The target is amicyanin.

Target sequence: MAMGSLMTSLQLPLLLALLWAGNGLASAADHQITITGMKFRSPPAELHFGDVIVWRNDDIFTHTATARDTSFDIDLPAKSEGRMTLSQAGAVDFYCRFHPAVTGKLDVRP

Starting binder sequence: QEREYFRRLISGLSPEAREIIERQYETSPPMAQLRRLMEEAIAKGGEGSEELRKLKETMRDYISYLLEEHGLDDTEELDARFEALQ

Predicted structure:
Amino acid sequence: MAMGSLMTSLQLPLLLALLWAGNGLASAADHQITITGMKFRSPPAELHFGDVIVWRNDDIFTHTATARDTSFDIDLPAKSEGRMTLSQAGAVDFYCRFHPAVTGKLDVRP
Amino acid sequence: QEREYFRRLISGLSPEAREIIERQYETSPPMAQLRRLMEEAIAKGGEGSEELRKLKETMRDYISYLLEEHGLDDTEELDARFEALQ
């Protein structure tokens, strides 16, 4: 009884330390933004600096994801994917160069 | 035939909308691609194929985009006709 109690007490702080250490791991998340029906789909998830956007074009038409501030310009042939690491915090508006009424917005947190 | 379907789909739209959409149907690369794929779908699976059904939806979506791009307000009529032809 006493020896098992001492071992439990010693292991509890180690377990908490591992949980805190795990919280400190920087892990990029993938966020999919899909183009269907001539629209960028998916409500924005919370986006963070270093995350990856997976642009997926499910249309039969060629699209782009092009930032109005020129920070990115991803070509998206029909039925293709493109990946982009978020390297800027802040809000950026984007559009398709071939279809300017096809628009969206990223809001990237630090 | 895909051309007959197209004409029925746009038949209730305003004259201005029909003129713009018909010109796109005849001349634009996106419409040419769509027409080719619809012909292929009919040849493979017939007029009732699932591939053709999806391409009809794609055609409605592209026409809706063209209406928006040109500031035309025919989208409600387009959607009603699309549903009627299903």

Nothing here was measured: all structures and effects on binding are computed predictions.

## Variant 1: Y62D

Y62D replaced a tyrosine in the binder's fourth helix that lay against target M38 and F61. With this substitution, the complex was predicted to be far less stable than with the parent, the best design so far. No reliable binding pose emerged. A short, charged aspartate was probably a poor substitute for an aromatic ring beside nonpolar side chains.

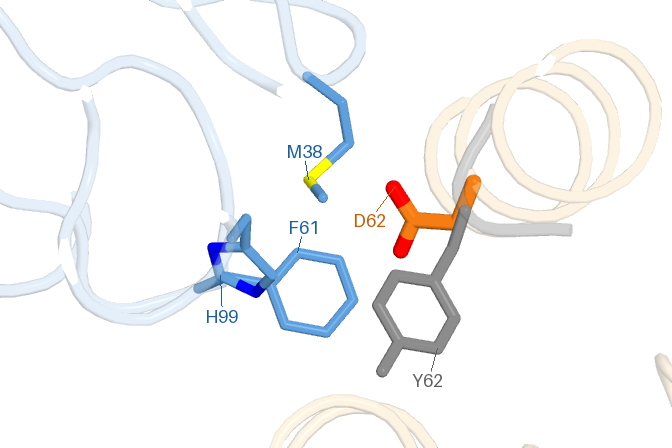
Y62D beside target M38, F61 and H99, with the old side chain in gray, the new one in orange and target residues in blue. The close-ups each come from a single predicted structure, whose polar contacts are dashed; the text follows the consensus of the predictions, so the two can differ.

## Variant 2: Q24A+E47P

Q24A+E47P altered the binder's second helix and a loop, where neither original residue had lasting contact with the target. The variant behaved as an improved binder in the predictions and became the parent. Neither new residue engaged the target, so contacts did not explain the gain, and neither substitution could be credited alone.

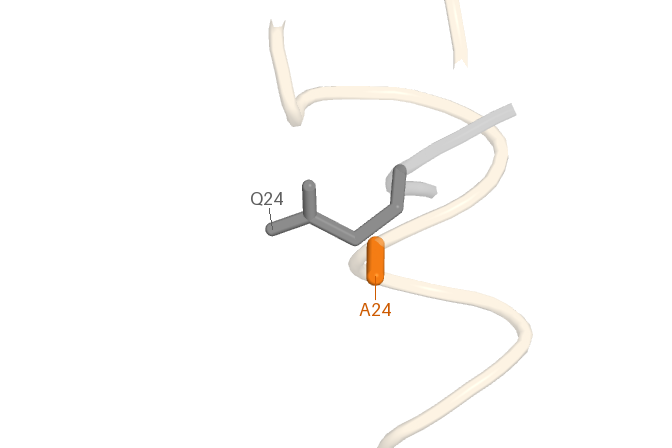
Q24A, with no target residue near enough to draw.

## Variant 3: Y62L

Y62L put leucine in place of the tyrosine touching target M38 and F61. In the model, this looked like a step backward. Leucine kept F61 but lost M38, and binder L34 lost the contact it had with F61 in the parent. Nonpolar character apparently preserved the pose where aspartate had not, but could not replace the ring's reach.

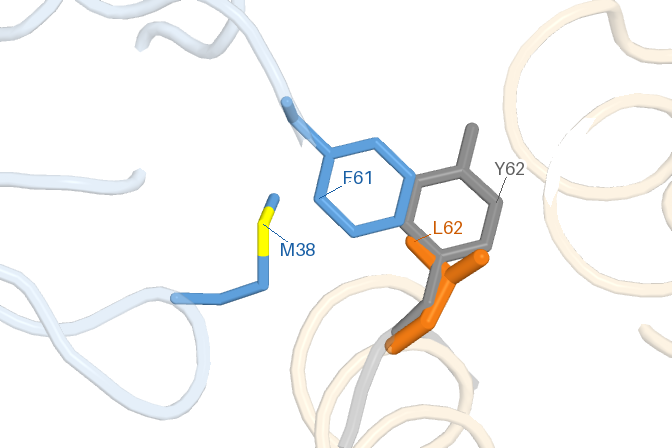
Y62L with target M38 and F61.

## Variant 4: P30L

P30L changed a proline in the binder's third helix that rested on target F61. The model suggested much lower affinity than the parent's. It found no dependable pose, perhaps because leucine's branched, nonpolar end fitted poorly where the compact proline had sat.

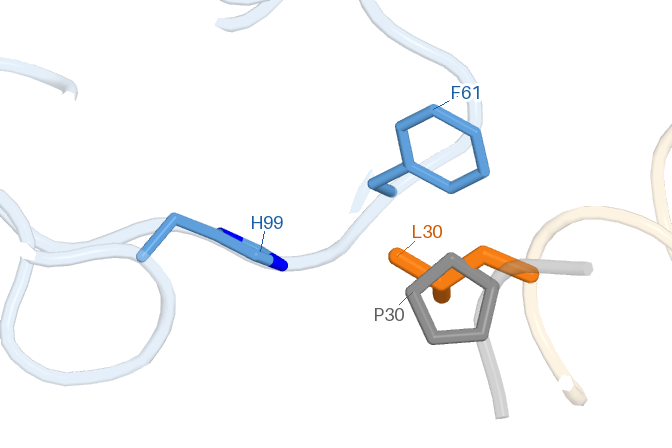
P30L with target F61 and H99.

## Variant 5: T58S

T58S removed a methyl group from a fourth-helix threonine that touched target I60 and F61. The modeled complex suggested tighter binding, and the variant became the parent. Serine retained only the I60 contact. The smaller side chain may have let the helix settle more comfortably, although the contacts alone did not show why.

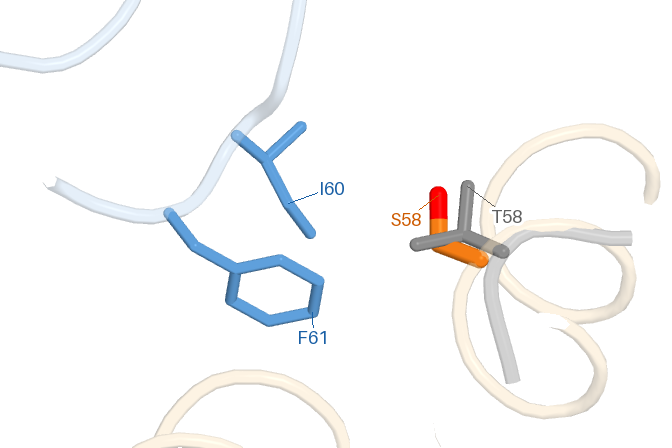
T58S with target I60 and F61.

## Variant 6: H70F

H70F exchanged a fourth-helix histidine that had no regular target contact. The substitution appeared neutral for predicted binding and was not kept. Phenylalanine also stayed off the target, so its ring presumably had nothing there to pack against.

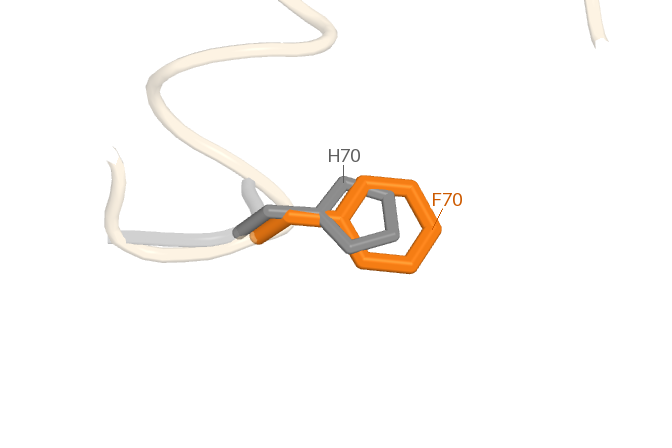
H70F, with no target residue in drawing range.

## Variant 7: E57R

E57R reversed the charge of a fourth-helix residue that did not consistently touch the target. With arginine there, the complex was expected to be about as stable as before, and the parent stayed. Arginine found no steady partner either, which suggested that charge mattered little at this position.

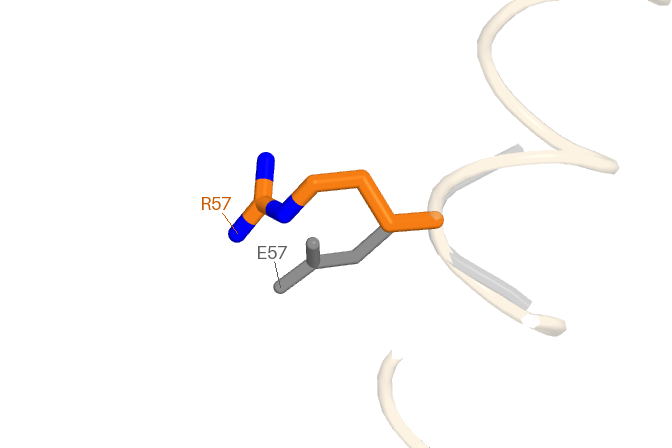
E57R, with no target residue close enough to show.

## Variant 8: Y62E

Y62E substituted glutamate for the tyrosine lying on target M38 and F61. The variant behaved as a severely compromised binder in the model. As with aspartate, no trustworthy pose was found. Extra length did not rescue an acidic side chain, probably because covering this nonpolar patch with a carboxylate costs hydration and offers little in return.

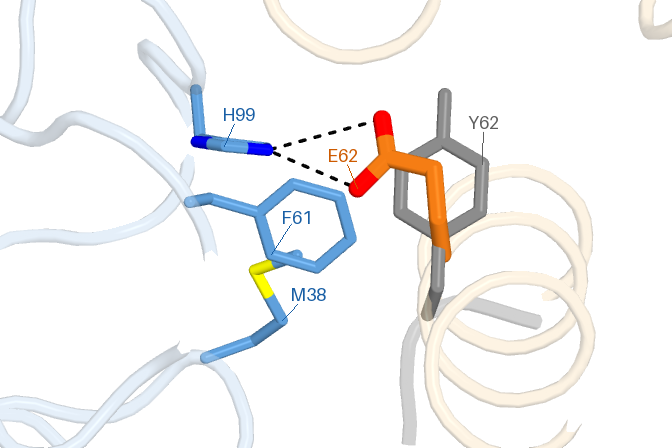
Y62E with target M38, F61 and H99.

## Variant 9: Q33N

Q33N shortened a third-helix glutamine that hydrogen-bonded to the backbone of target I60. The prediction looked like a setback. Asparagine only grazed I60 and lost the hydrogen bond, and a new contact between binder S58 and target F61 did not compensate. Both side chains carry an amide, so the likely problem was reach: asparagine is one methylene shorter.

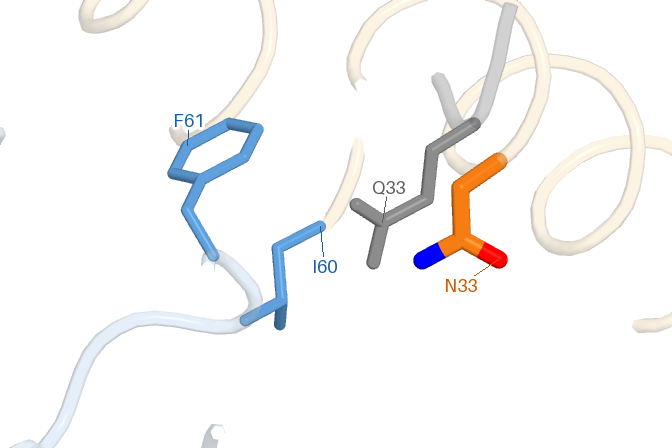
Q33N with target I60 and F61.

## Variant 10: A43E

A43E added a charge at a third-helix alanine with no persistent target contact. The model left affinity about where it was, and the substitution was dropped. Glutamate likewise stayed clear of the target, presumably remaining in solvent.

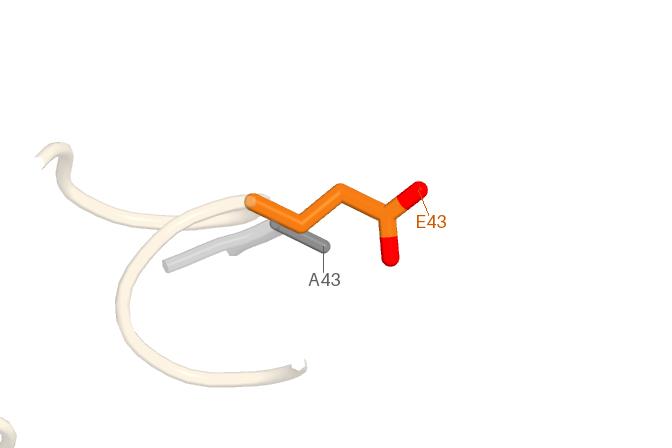
A43E, with no target residue nearby to draw.

## Variant 11: P30A

P30A replaced the proline on target F61 with alanine. The modeled complex suggested essentially unchanged binding, so the parent was retained. Alanine still packed against F61. Proline's ring therefore seemed dispensable, and the trouble with leucine more likely came from what it added than from losing proline.

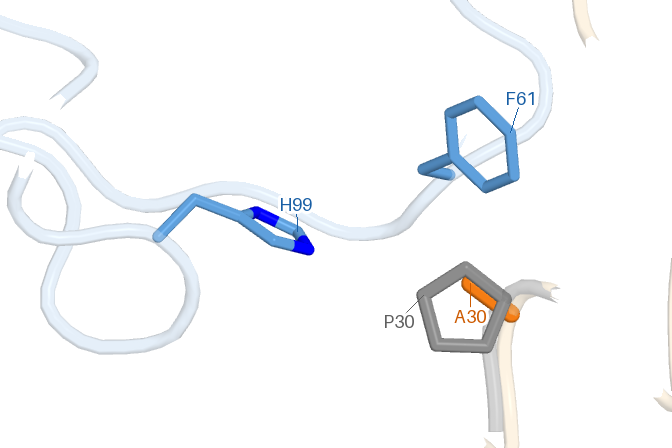
P30A with target F61 and H99.

## Variant 12: L34I+Y65F

L34I+Y65F changed two interface residues: binder L34 touched target I60 and F61, while binder Y65 lay across target M38, H99, A101 and V102. Together, the substitutions appeared to weaken predicted binding greatly. I34 kept F61 but lost I60, F65 kept all the tyrosine's partners, and binder Y62 came away from F61. Isoleucine's branching near the backbone may have disturbed the packing, or the tyrosine hydroxyl may have mattered; the pairing left this unresolved.

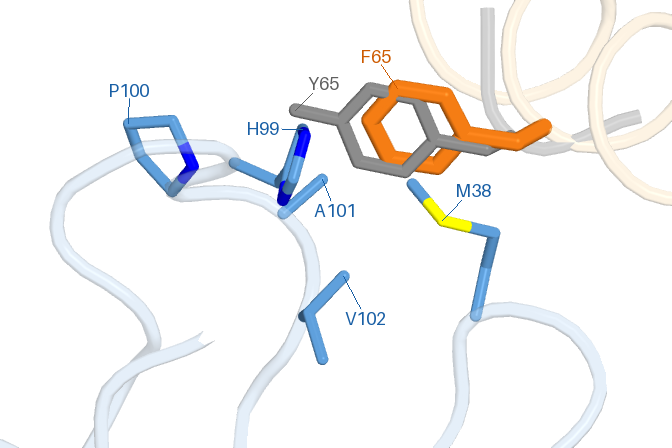
Y65F with target M38, H99, P100, A101 and V102.

## Variant 13: L37N+E68N

L37N+E68N replaced binder L37, which only brushed target I60, and binder E68, which formed a salt bridge with target K39. With both asparagines, the complex was predicted to be much less stable. The model could not place the binder with confidence. Neutralizing the partner of K39 and making a leucine polar were both plausible causes, and neither was tested alone.

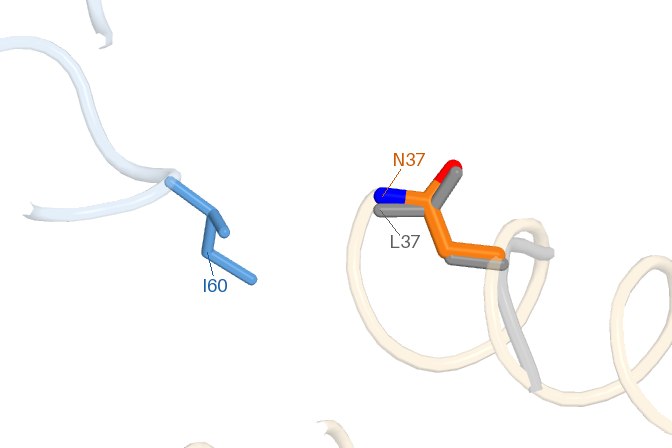
L37N with target I60, the variant overlaid on the parent's pose.

## Variant 14: R81F

R81F changed an arginine in the binder's fifth helix that had no stable target contact. The variant behaved as a weaker binder in the calculation. Phenylalanine made no steady contact either, so the interface offered no explanation; an effect on the binder's own fold was possible.

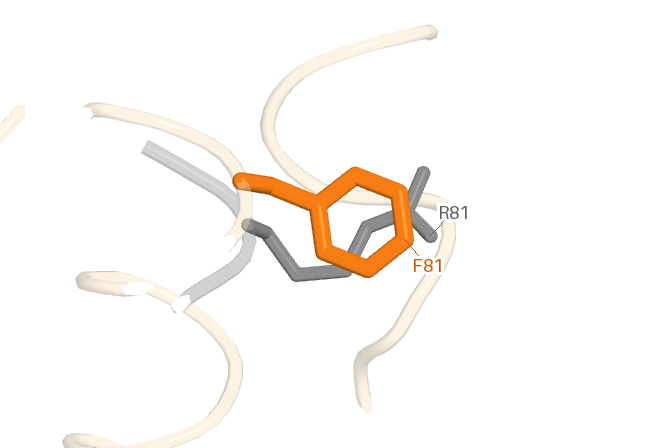
R81F, with no target residue near enough to appear.

## Variant 15: E69I

E69I replaced a fourth-helix glutamate that lightly touched target P100 and A101. As modeled, this looked like a loss. Isoleucine only skimmed A101 and no longer reached P100. This edge of the interface was probably too exposed to reward a nonpolar side chain.

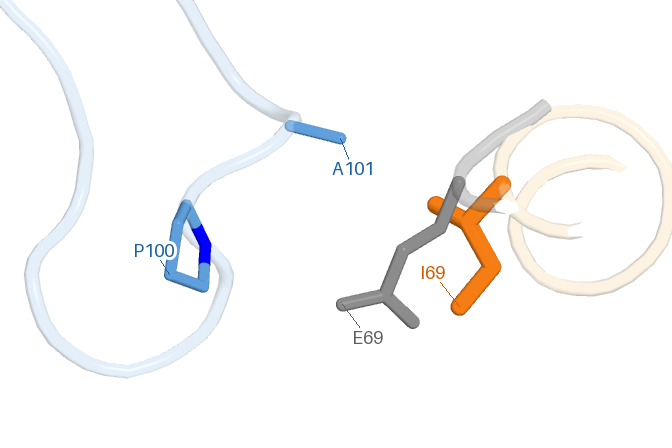
E69I with target P100 and A101.

## Variant 16: P30E

P30E introduced glutamate at the proline resting on target F61. The model suggested far higher affinity, and the variant became the parent. Glutamate kept the F61 packing and added a hydrogen bond to target H99. Its flexible stem could apparently lie along the ring while its carboxylate reached the histidine, a combination open to neither alanine nor leucine.

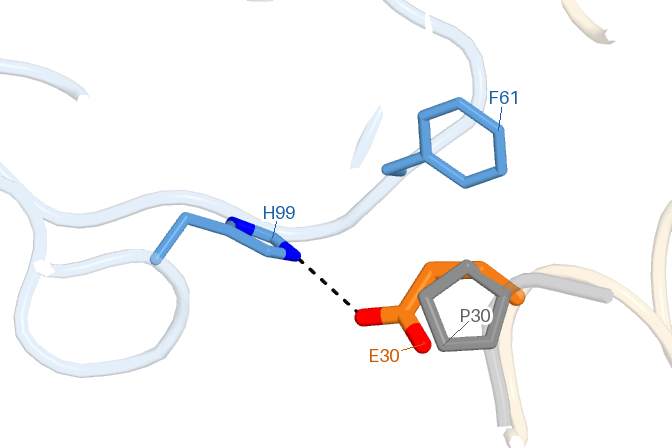
P30E with target F61 and H99.

## Variant 17: L37F

L37F enlarged the binder leucine that just grazed target I60. The modeled complex suggested no real change in binding, and the parent stood. Phenylalanine touched I60 just as lightly, so the added bulk apparently found no useful surface.

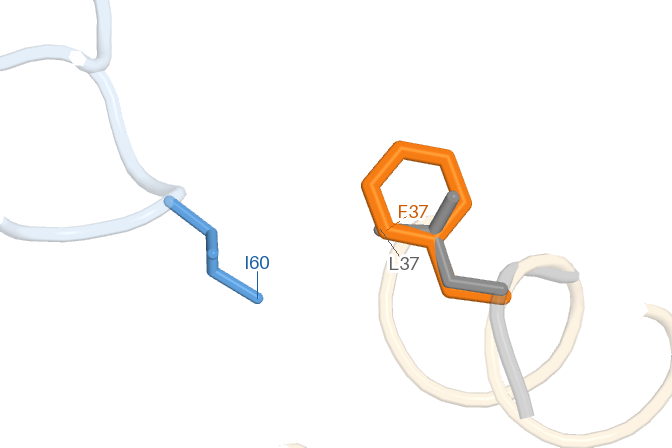
L37F with target I60.

## The final design

The best design carried Q24A+E47P+T58S+P30E. It was predicted to bind far better than the starting design, with a confidently modeled interface.

Final binder sequence: QEREYFRRLISGLSPEAREIIERAYETSPEMAQLRRLMEEAIAKGGPGSEELRKLKESMRDYISYLLEEHGLDDTEELDARFEALQ

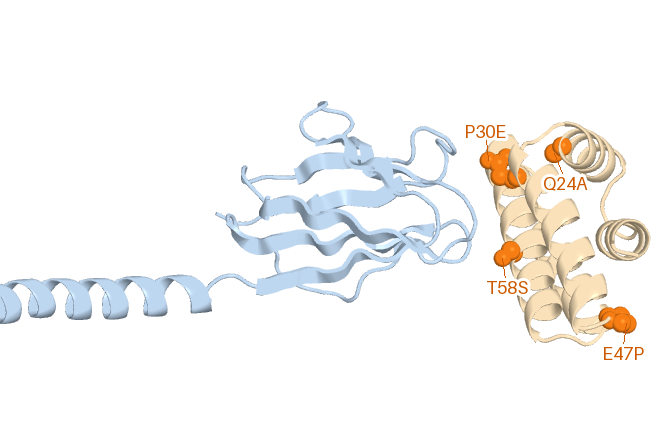
The whole final complex, with the target in pale blue, the binder in pale orange and side chains that differ from the start as orange spheres.

The predictions favored a binder whose third and fourth helices covered the target's largely nonpolar loops. Binder L34 packed on target I60 and F61, with a small serine at binder position 58 beside I60. Binder Y62 lay on F61, though its earlier M38 contact was absent from the final model, and tyrosine there outperformed leucine and both acids. Binder Y65 spanned target M38, H99, A101 and V102, while binder D61 rested on target G37; neither position was varied alone.

Around this packing, the models favored polar side chains long enough to reach a partner: binder E30 for target H99 and binder Q33 for the backbone of target I60. Binder E68 paired with target K39, although its individual contribution was not isolated.

On the binder, the predictions argued against acids or leucine at position 62, leucine at 30, shortening Q33, isoleucine at 69, phenylalanine at 81, and the pairs L34I+Y65F and L37N+E68N. Charge suited this target when it met a polar partner, as at binder position 30, and fared badly when it replaced a ring on the nonpolar patch.